An arginine on one of the target's strands, with acidic side chains close by, is the most distinctive residue of this site. The target is a Mycobacterium enzyme of the catechol 2,3-dioxygenase-like lactoylglutathione lyase family, and the binder is a helical minibinder of 94 residues. All structures and changes in binding here are computed, and no measurement has confirmed them.

Target sequence: MTTDNQQPGAAVSAPGRGLGSLAFACTVIVVADLDRSQQWYQSILGFTEVARVRIDGANVVLLEGAGTQLELIEGDGPTVSTEPRLCADPPHHLLPRGNKFLAFAVDDLTRATDQLRDKGVPIIWRDKQLAPGIRSTAIRDVEDNFIHIVQH

Starting binder: MSRELERRARRLVEELGKLVEEYAEKLRERARRYGFSDEEVNVIVRELRAWAARRLGEIRSNPEDADHNARSFVRGAREKYERLLRYVRRRAGR

Predicted starting complex, target first:
């Protein structure tokens, strides 16, 4: 049965532009240790495994959680880059252009921050007000990818 | 007392910096024994140091969580060293 456009409370968007049928598929990260990264996202952020495949000689795991999918691709070389745009930590993390970080929303940031600490996750900053009505706790995954946990 | 927490965070950073340099020296020694050139060794050691500098900066700038983050740093430094050492052994042709 087709979805009824009349459903109350559903998100309402402007009439489509561009490609018309575009949907977000996933975000992708390359990790040194597939099992370790998978376990981290599953135990810390509540993701679940969707598939394991081998693509172009690489081991890949697809996870689902927080209303999105995350694709982990295994690659085990060193990751250090001498490019200045890749060497940005707080407070300078926004100076390099390009893709930045994942952000996940929670209803209770204080509680989420306490849970992250209880799970042993390092806390880069806690409960920082980024703008009026927007607060975040910043963490890193096992690959040092920057992640915001936000509350609006 | 935020001044007290800041002083403690700085002491932790100093102590953890020494730990990182111990790992860096071990990694340098092991890579050279496997035949890595000075350039190759410097690249690998730089990765460990870059990771460490990032995390130490975060400890320094968040004194309230510094002890918690320091414990995580100790685990992370060992894991990073072990990953880089595996890379060295793999490149050396086993």

That arginine is the target's R140. The binder meets the site with its second and third helices and the loop between them. Each mutant is made from the baseline, the best design so far, and compared with it.

Mutant 1 changes the second helix: E to W at position 47 and R to E at position 54. E47 lies against the target's T79 and V80, hydrogen bonding to the V80 backbone, while R54 forms salt bridges with its D89 and D144, close to R140. Predicted binding is essentially unchanged. W47 moves to the target's T82, and E54 pairs with R140 and touches R85 and C87. The new contacts may offset those lost, which include a backbone hydrogen bond from the binder's R75.

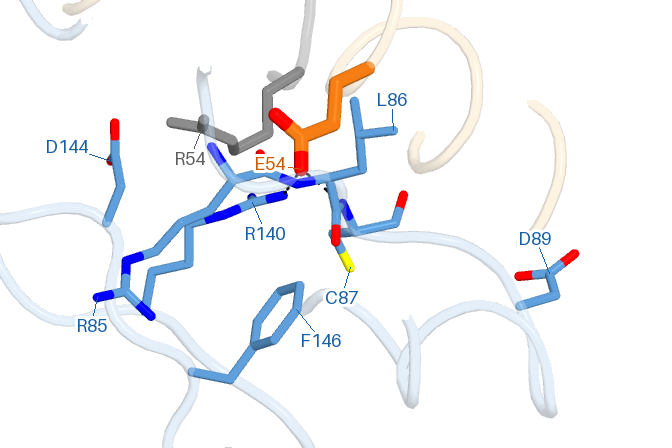
R to E at position 54 near the target's D89, R140 and D144, with the old side chain gray, the new one orange and target residues blue. Only one of the repeated predictions is pictured each time, with dashes for its possible hydrogen bonds; the text follows the consensus of the predictions, so the two can differ.

Mutant 2 carries E to F at position 47 and K to T at position 80. E47 holds the target's V80 backbone; K80, in the third helix, has no lasting contact. The modelled interaction gets much weaker. No reliable pose emerges, so the cause is unclear, especially as a large aromatic at 47 was tolerated in mutant 1.

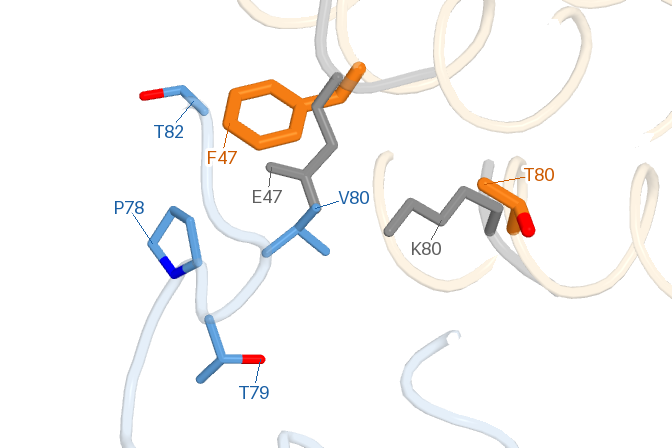
E to F at position 47 and K to T at position 80, with the target's P78, T79 and V80.

Mutant 3 combines E to Q at position 47, E to I at position 64 and H to Q at position 68. Besides E47's loop contacts, these affect E64, which grazes the target's R126, and H68, which rests on its R117 and G120 and bonds to the V121 backbone. This mutant is predicted to bind worse. Its placement is uncertain, though removing two acids may make it less suited to the target's arginines.

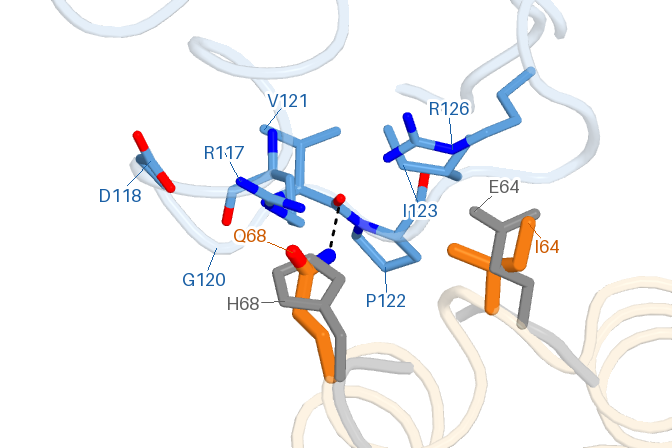
H to Q at position 68 and E to I at position 64, near the target's R117, V121 and R126.

In mutant 4, the substitutions are R to N at position 54 and E to I at position 58. R54 bridges the target's D89 and D144, and E58 lies on its I124 and pairs with R140. Together they are predicted to diminish binding sharply. The model cannot settle on a pose, plausibly because neither neutral side chain can replace the salt bridges.

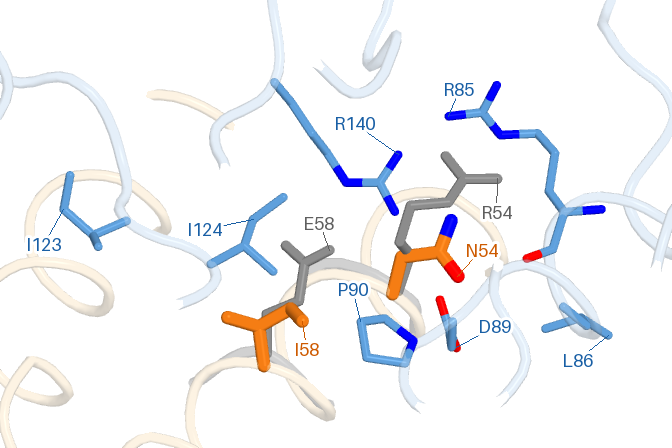
R to N at position 54 and E to I at position 58, near the target's D89, I124 and R140.

Mutant 5 has E to D at position 47, E to P at position 58 and N to V at position 62. The original residues engage the target's V80 backbone, R140 side chain and I123 backbone, respectively. Predicted binding falls steeply, with no dependable pose. Proline removes the acid and may distort the helix, while valine has no hydrogen-bonding side chain; the shorter acid at 47 cannot be judged separately.

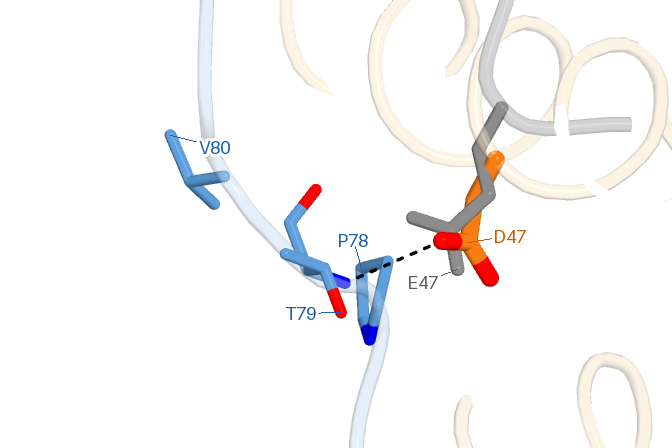
E to D at position 47, beside the target's P78, T79 and V80.

Mutant 6 pairs E to S at position 58 with N to V at position 69. E58 is a partner of the target's R140, and N69 sits on its P122 and bonds to the I123 backbone. The modelled interaction becomes far weaker. The arrangement is unresolved, but losing both a salt bridge and a backbone anchor is a likely reason.

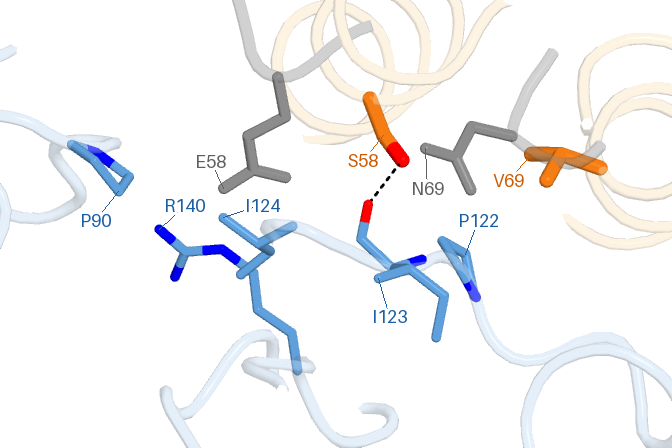
E to S at position 58 and N to V at position 69, with the target's P122, I123 and R140.

Mutant 7 brings R to Y at position 54 and R to Q at position 90. R54 pairs with the target's D89 and D144, and R90, late in the third helix, with its D76. The pair is predicted to diminish binding. Y54 touches only the target's C87, and Q90 finds no stable partner, so salt bridges appear to be lost with little compensation.

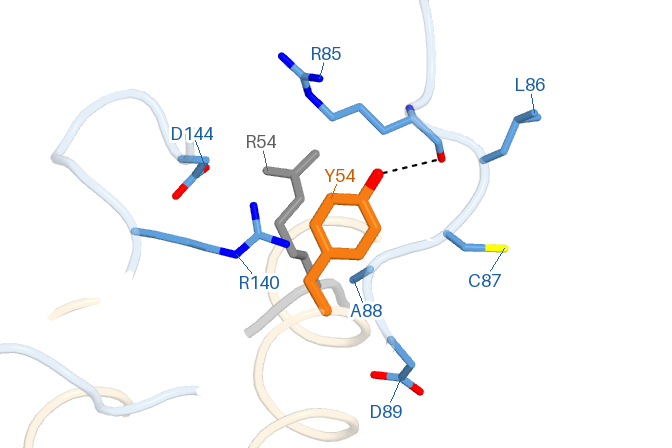
R to Y at position 54, near the target's C87, D89 and D144.

Mutant 8 makes R to K at position 54 and D to N at position 65. R54 reaches the target's D89 and D144; D65, in the binder's loop, touches its I123 and bridges R117 and R126. The design is predicted to bind much worse, and its pose is doubtful. Neutralizing an acid between two arginines could be costly, although lysine's more limited hydrogen bonding may also matter.

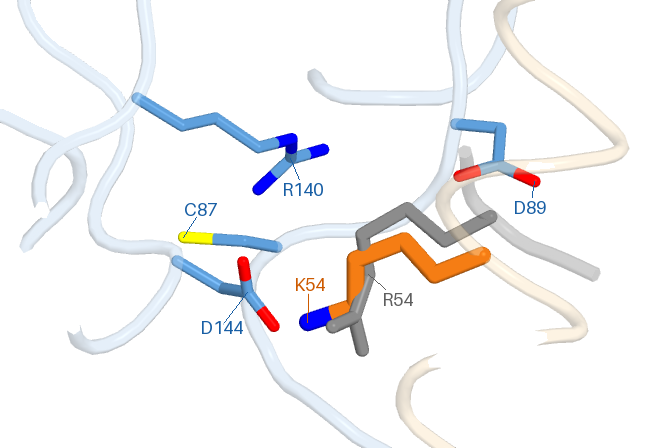
R to K at position 54, near the target's D89, R140 and D144.

Mutant 9 alters the third helix with S to A at position 72 and R to Y at position 83. S72 rests on the target's P122, while R83 touches its A32 and pairs with E143. These substitutions are predicted to boost binding, and both enter the baseline. A72 stays on P122. Y83 lies against the target's A32 and G77 and hydrogen bonds to D76 and the G77 backbone, and the binder's V43 now meets P78. The ring and hydroxyl probably suit these loops, while alanine favors a helix and suits a nonpolar neighbor.

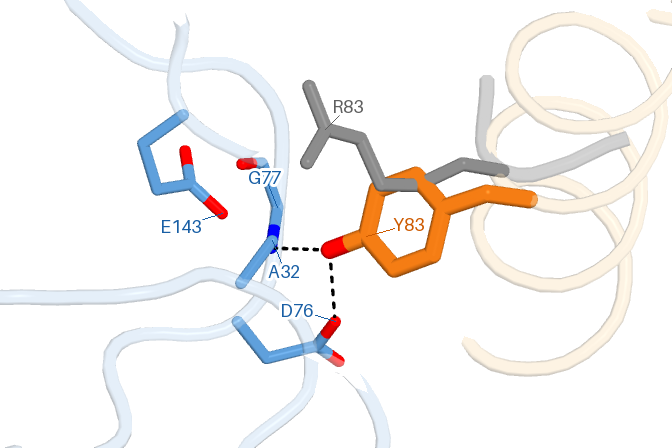
R to Y at position 83, among the target's A32, D76, G77 and E143.

Mutant 10 has E to D at position 58 and D to E at position 65. E58 contacts the target's I124 and R140, and D65 its R117, I123 and R126. The modelled interaction gets stronger, so both are carried forward. All their salt bridges survive, E65 adds packing against R117, and the binder's R55 gains a hydrogen bond to the target's D141 backbone. With charge unchanged, a better match of side-chain lengths is the likely explanation.

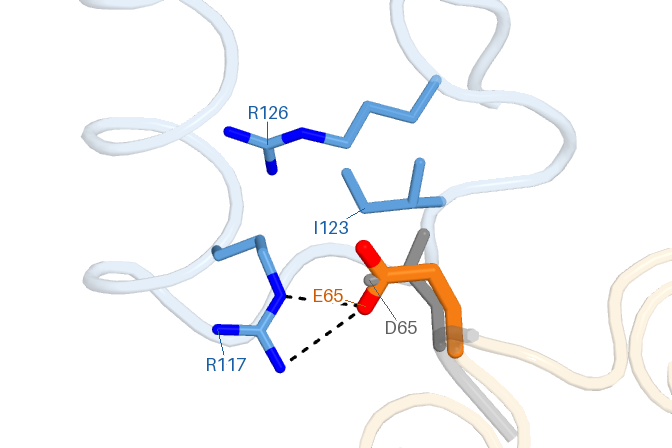
D to E at position 65, with the target's R117, I123 and R126.

Mutant 11 tests E to N at position 65 and R to I at position 75. E65 bridges the target's R117 and R126, and R75 bonds to its G120 backbone. A large loss of binding is predicted. N65 keeps I123 and a hydrogen bond to R117 but neither salt bridge, and I75 makes no persistent contact. Asparagine at 65 has now accompanied two steep losses, suggesting that the charge matters.

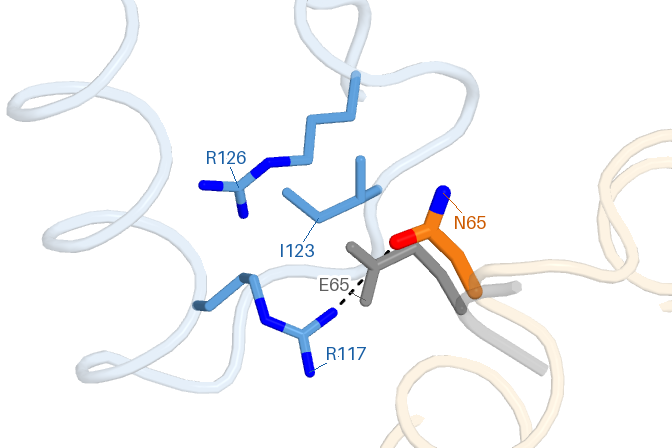
E to N at position 65, with the target's R117, I123 and R126.

Mutant 12 combines I to Q at position 44, E to V at position 47 and G to K at position 57. I44 brushes the target's P78, E47 now touches P78 and bonds to the T79 backbone, and G57 has no regular partner. This combination is predicted to bind worse. Q44 remains marginal, V47 packs along the loop without a hydrogen bond, and K57 reaches the target's D89. Despite new contacts from the binder's A50 and R54, losing the bonds to T79 and from Y83 to D76 may tip the balance.

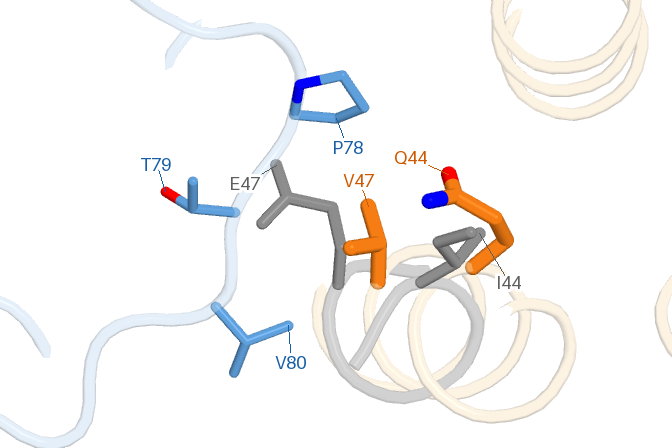
E to V at position 47 and I to Q at position 44, beside the target's P78, T79 and V80.

In mutant 13, A to K at position 50 accompanies D to L at position 58. A50 has no consistent contact, whereas D58 touches the target's I124 and pairs with R140. The modelled interaction weakens greatly. K50 only skims the target's S81. L58 keeps I124 but loses the salt bridge, and the binder's R55 lets go of R140 and D141. Nonpolar packing seems a poor replacement for the acid.

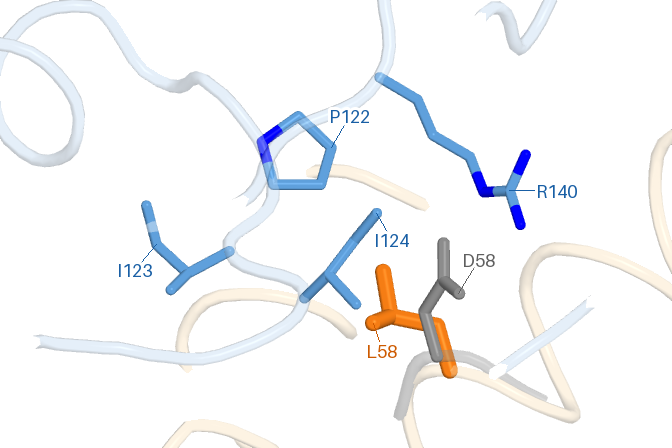
D to L at position 58, near the target's I124 and R140.

Mutant 14 carries I to L at position 44, R to K at position 54 and H to Q at position 68. I44 grazes the target's P78, R54 pairs with its D144, and H68 lies across R117, G120 and V121 with a backbone hydrogen bond. Binding is predicted to be far worse. L44 packs against P78, and K54 sits near R140 with no salt bridge to D144. Q68 bonds to the R117 and V121 backbones but covers less surface. The lost ion pair and ring packing may both contribute.

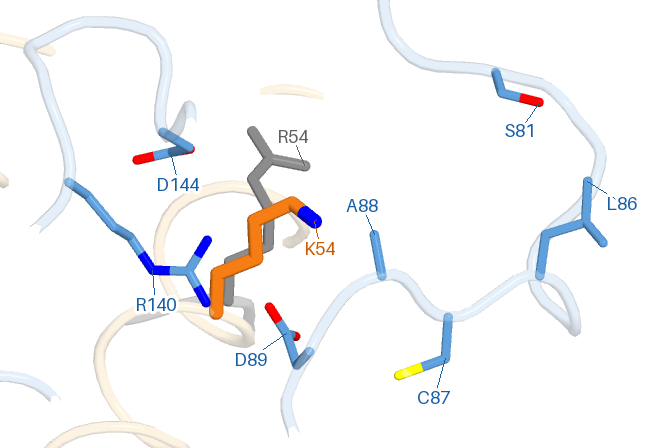
R to K at position 54, near the target's D89, R140 and D144.

Mutant 15 has W to M at position 51, N to S at position 62 and E to D at position 65. W51 now scarcely reaches the target's D144, N62 touches its I124 and bonds to the I123 and I124 backbones, and E65 bridges R117 and R126. The set is predicted to diminish binding. M51 stays peripheral, S62 loses both hydrogen bonds, and D65 keeps its salt bridges without packing on R117. The binder's R55 also loses its R140 and D141 contacts. The shorter loop residues probably grip less well.

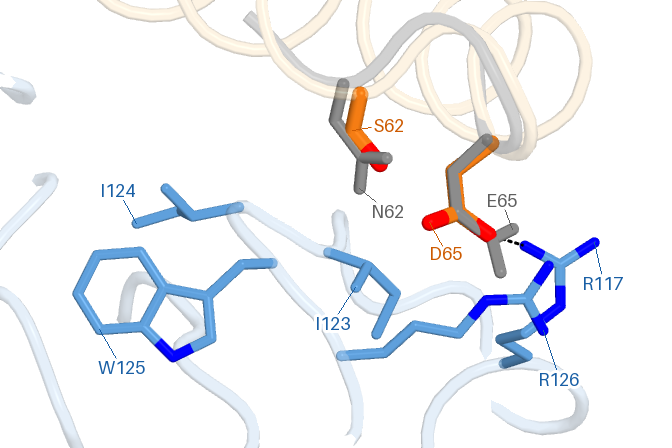
E to D at position 65 and N to S at position 62, with the target's R117, I123, I124 and R126.

Mutant 16 makes E to D at position 47, W to M at position 51 and G to A at position 93. E47 touches the target's P78 and bonds to the T79 backbone, W51 brushes its D144, and G93 has no steady partner. It is predicted to bind better and becomes the baseline. D47 keeps the bond and adds packing on T79, and the binder's L84 reaches P78, although R55 loses its R140 and D141 contacts. M51 and A93 add no contacts. A snugger fit to the loop may explain the gain, perhaps with alanine steadying the helix.

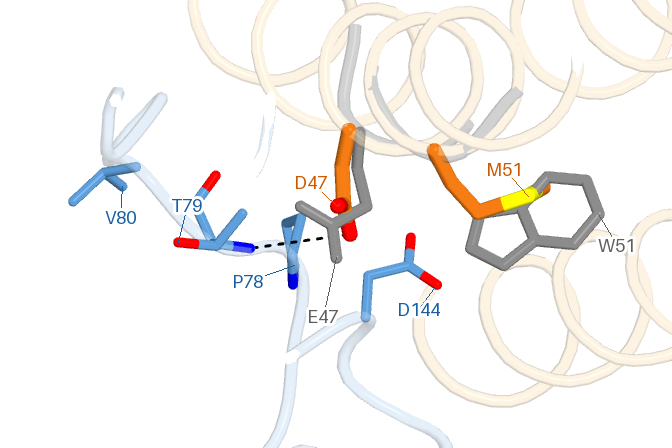
E to D at position 47 and W to M at position 51, with the target's P78, T79 and D144.

Mutant 17 introduces R to S at position 46 and Y to A at position 83. R46 skims the target's V80 and T82, while Y83 contacts its A32, D33, D76 and G77, with several hydrogen bonds. The modelled interaction gets weaker. Neither new residue maintains a contact, and tyrosine's broader network makes it the likelier source of the loss.

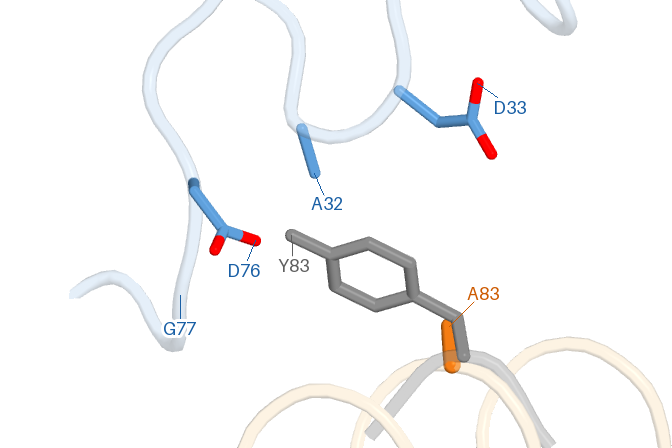
Y to A at position 83, among the target's A32, D33, D76 and G77.

Mutant 18 combines R to N at position 46, D to V at position 47 and R to K at position 55. R46 lightly touches the target's V80 and T82, D47 holds its P78 and T79, and R55 engages D144 and the V142 backbone. Predicted binding is worse. N46 loses touch, V47 retains only P78, and K55 only the D144 salt bridge. The binder's V43 and Y83 also shed contacts. The missing backbone hydrogen bonds offer a plausible explanation.

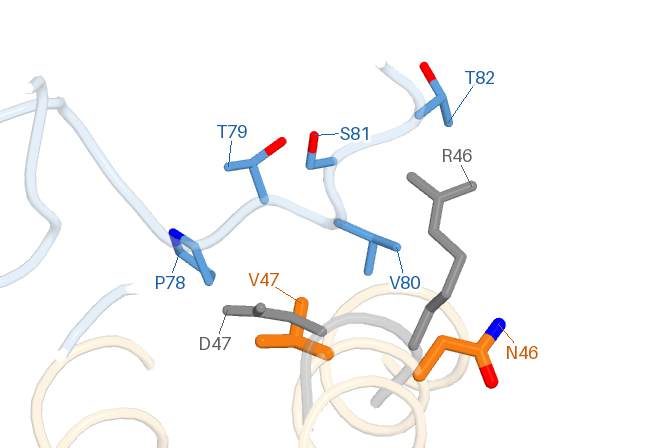
D to V at position 47 and R to N at position 46, beside the target's P78, T79, V80 and T82.

The best design is mutant 16, which inherits the substitutions of mutants 9 and 10. It is predicted to bind far better than the start, with a confidently modelled interface.

Final binder: MSRELERRARRLVEELGKLVEEYAEKLRERARRYGFSDEEVNVIVRDLRAMAARRLGDIRSNPEEADHNARAFVRGAREKYEYLLRYVRRRAAR

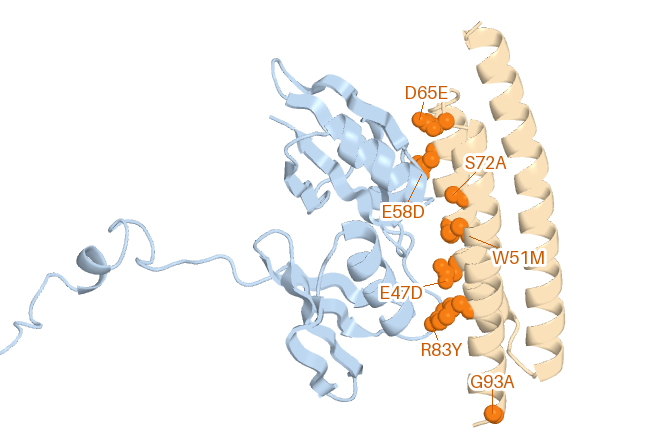
The final complex, with the target pale blue, the binder pale orange and side chains that differ from the start as orange spheres.

The predictions favor acids facing this target's arginines: aspartate at binder position 58 for R140, and glutamate at 65 for R117 and R126. They favor side chains that hydrogen bond to the target's backbone, with D47 at T79, R55 at V142, N62 and N69 around I123, and H68 at V121. The binder's Y83 suits the loops around the target's A32 and G77, and A72 fits against P122. Arginines at 54 and 90 pair with the target's D144 and D76, though glutamate at 54 is tolerated alongside W47.

Since every mutant changes several residues, these preferences remain inferences. The predictions most consistently disfavor neutral residues at 58 and 65. They also argue against valine at 47, stripping the ring from 83, and lysine in place of arginine at 54 or 55.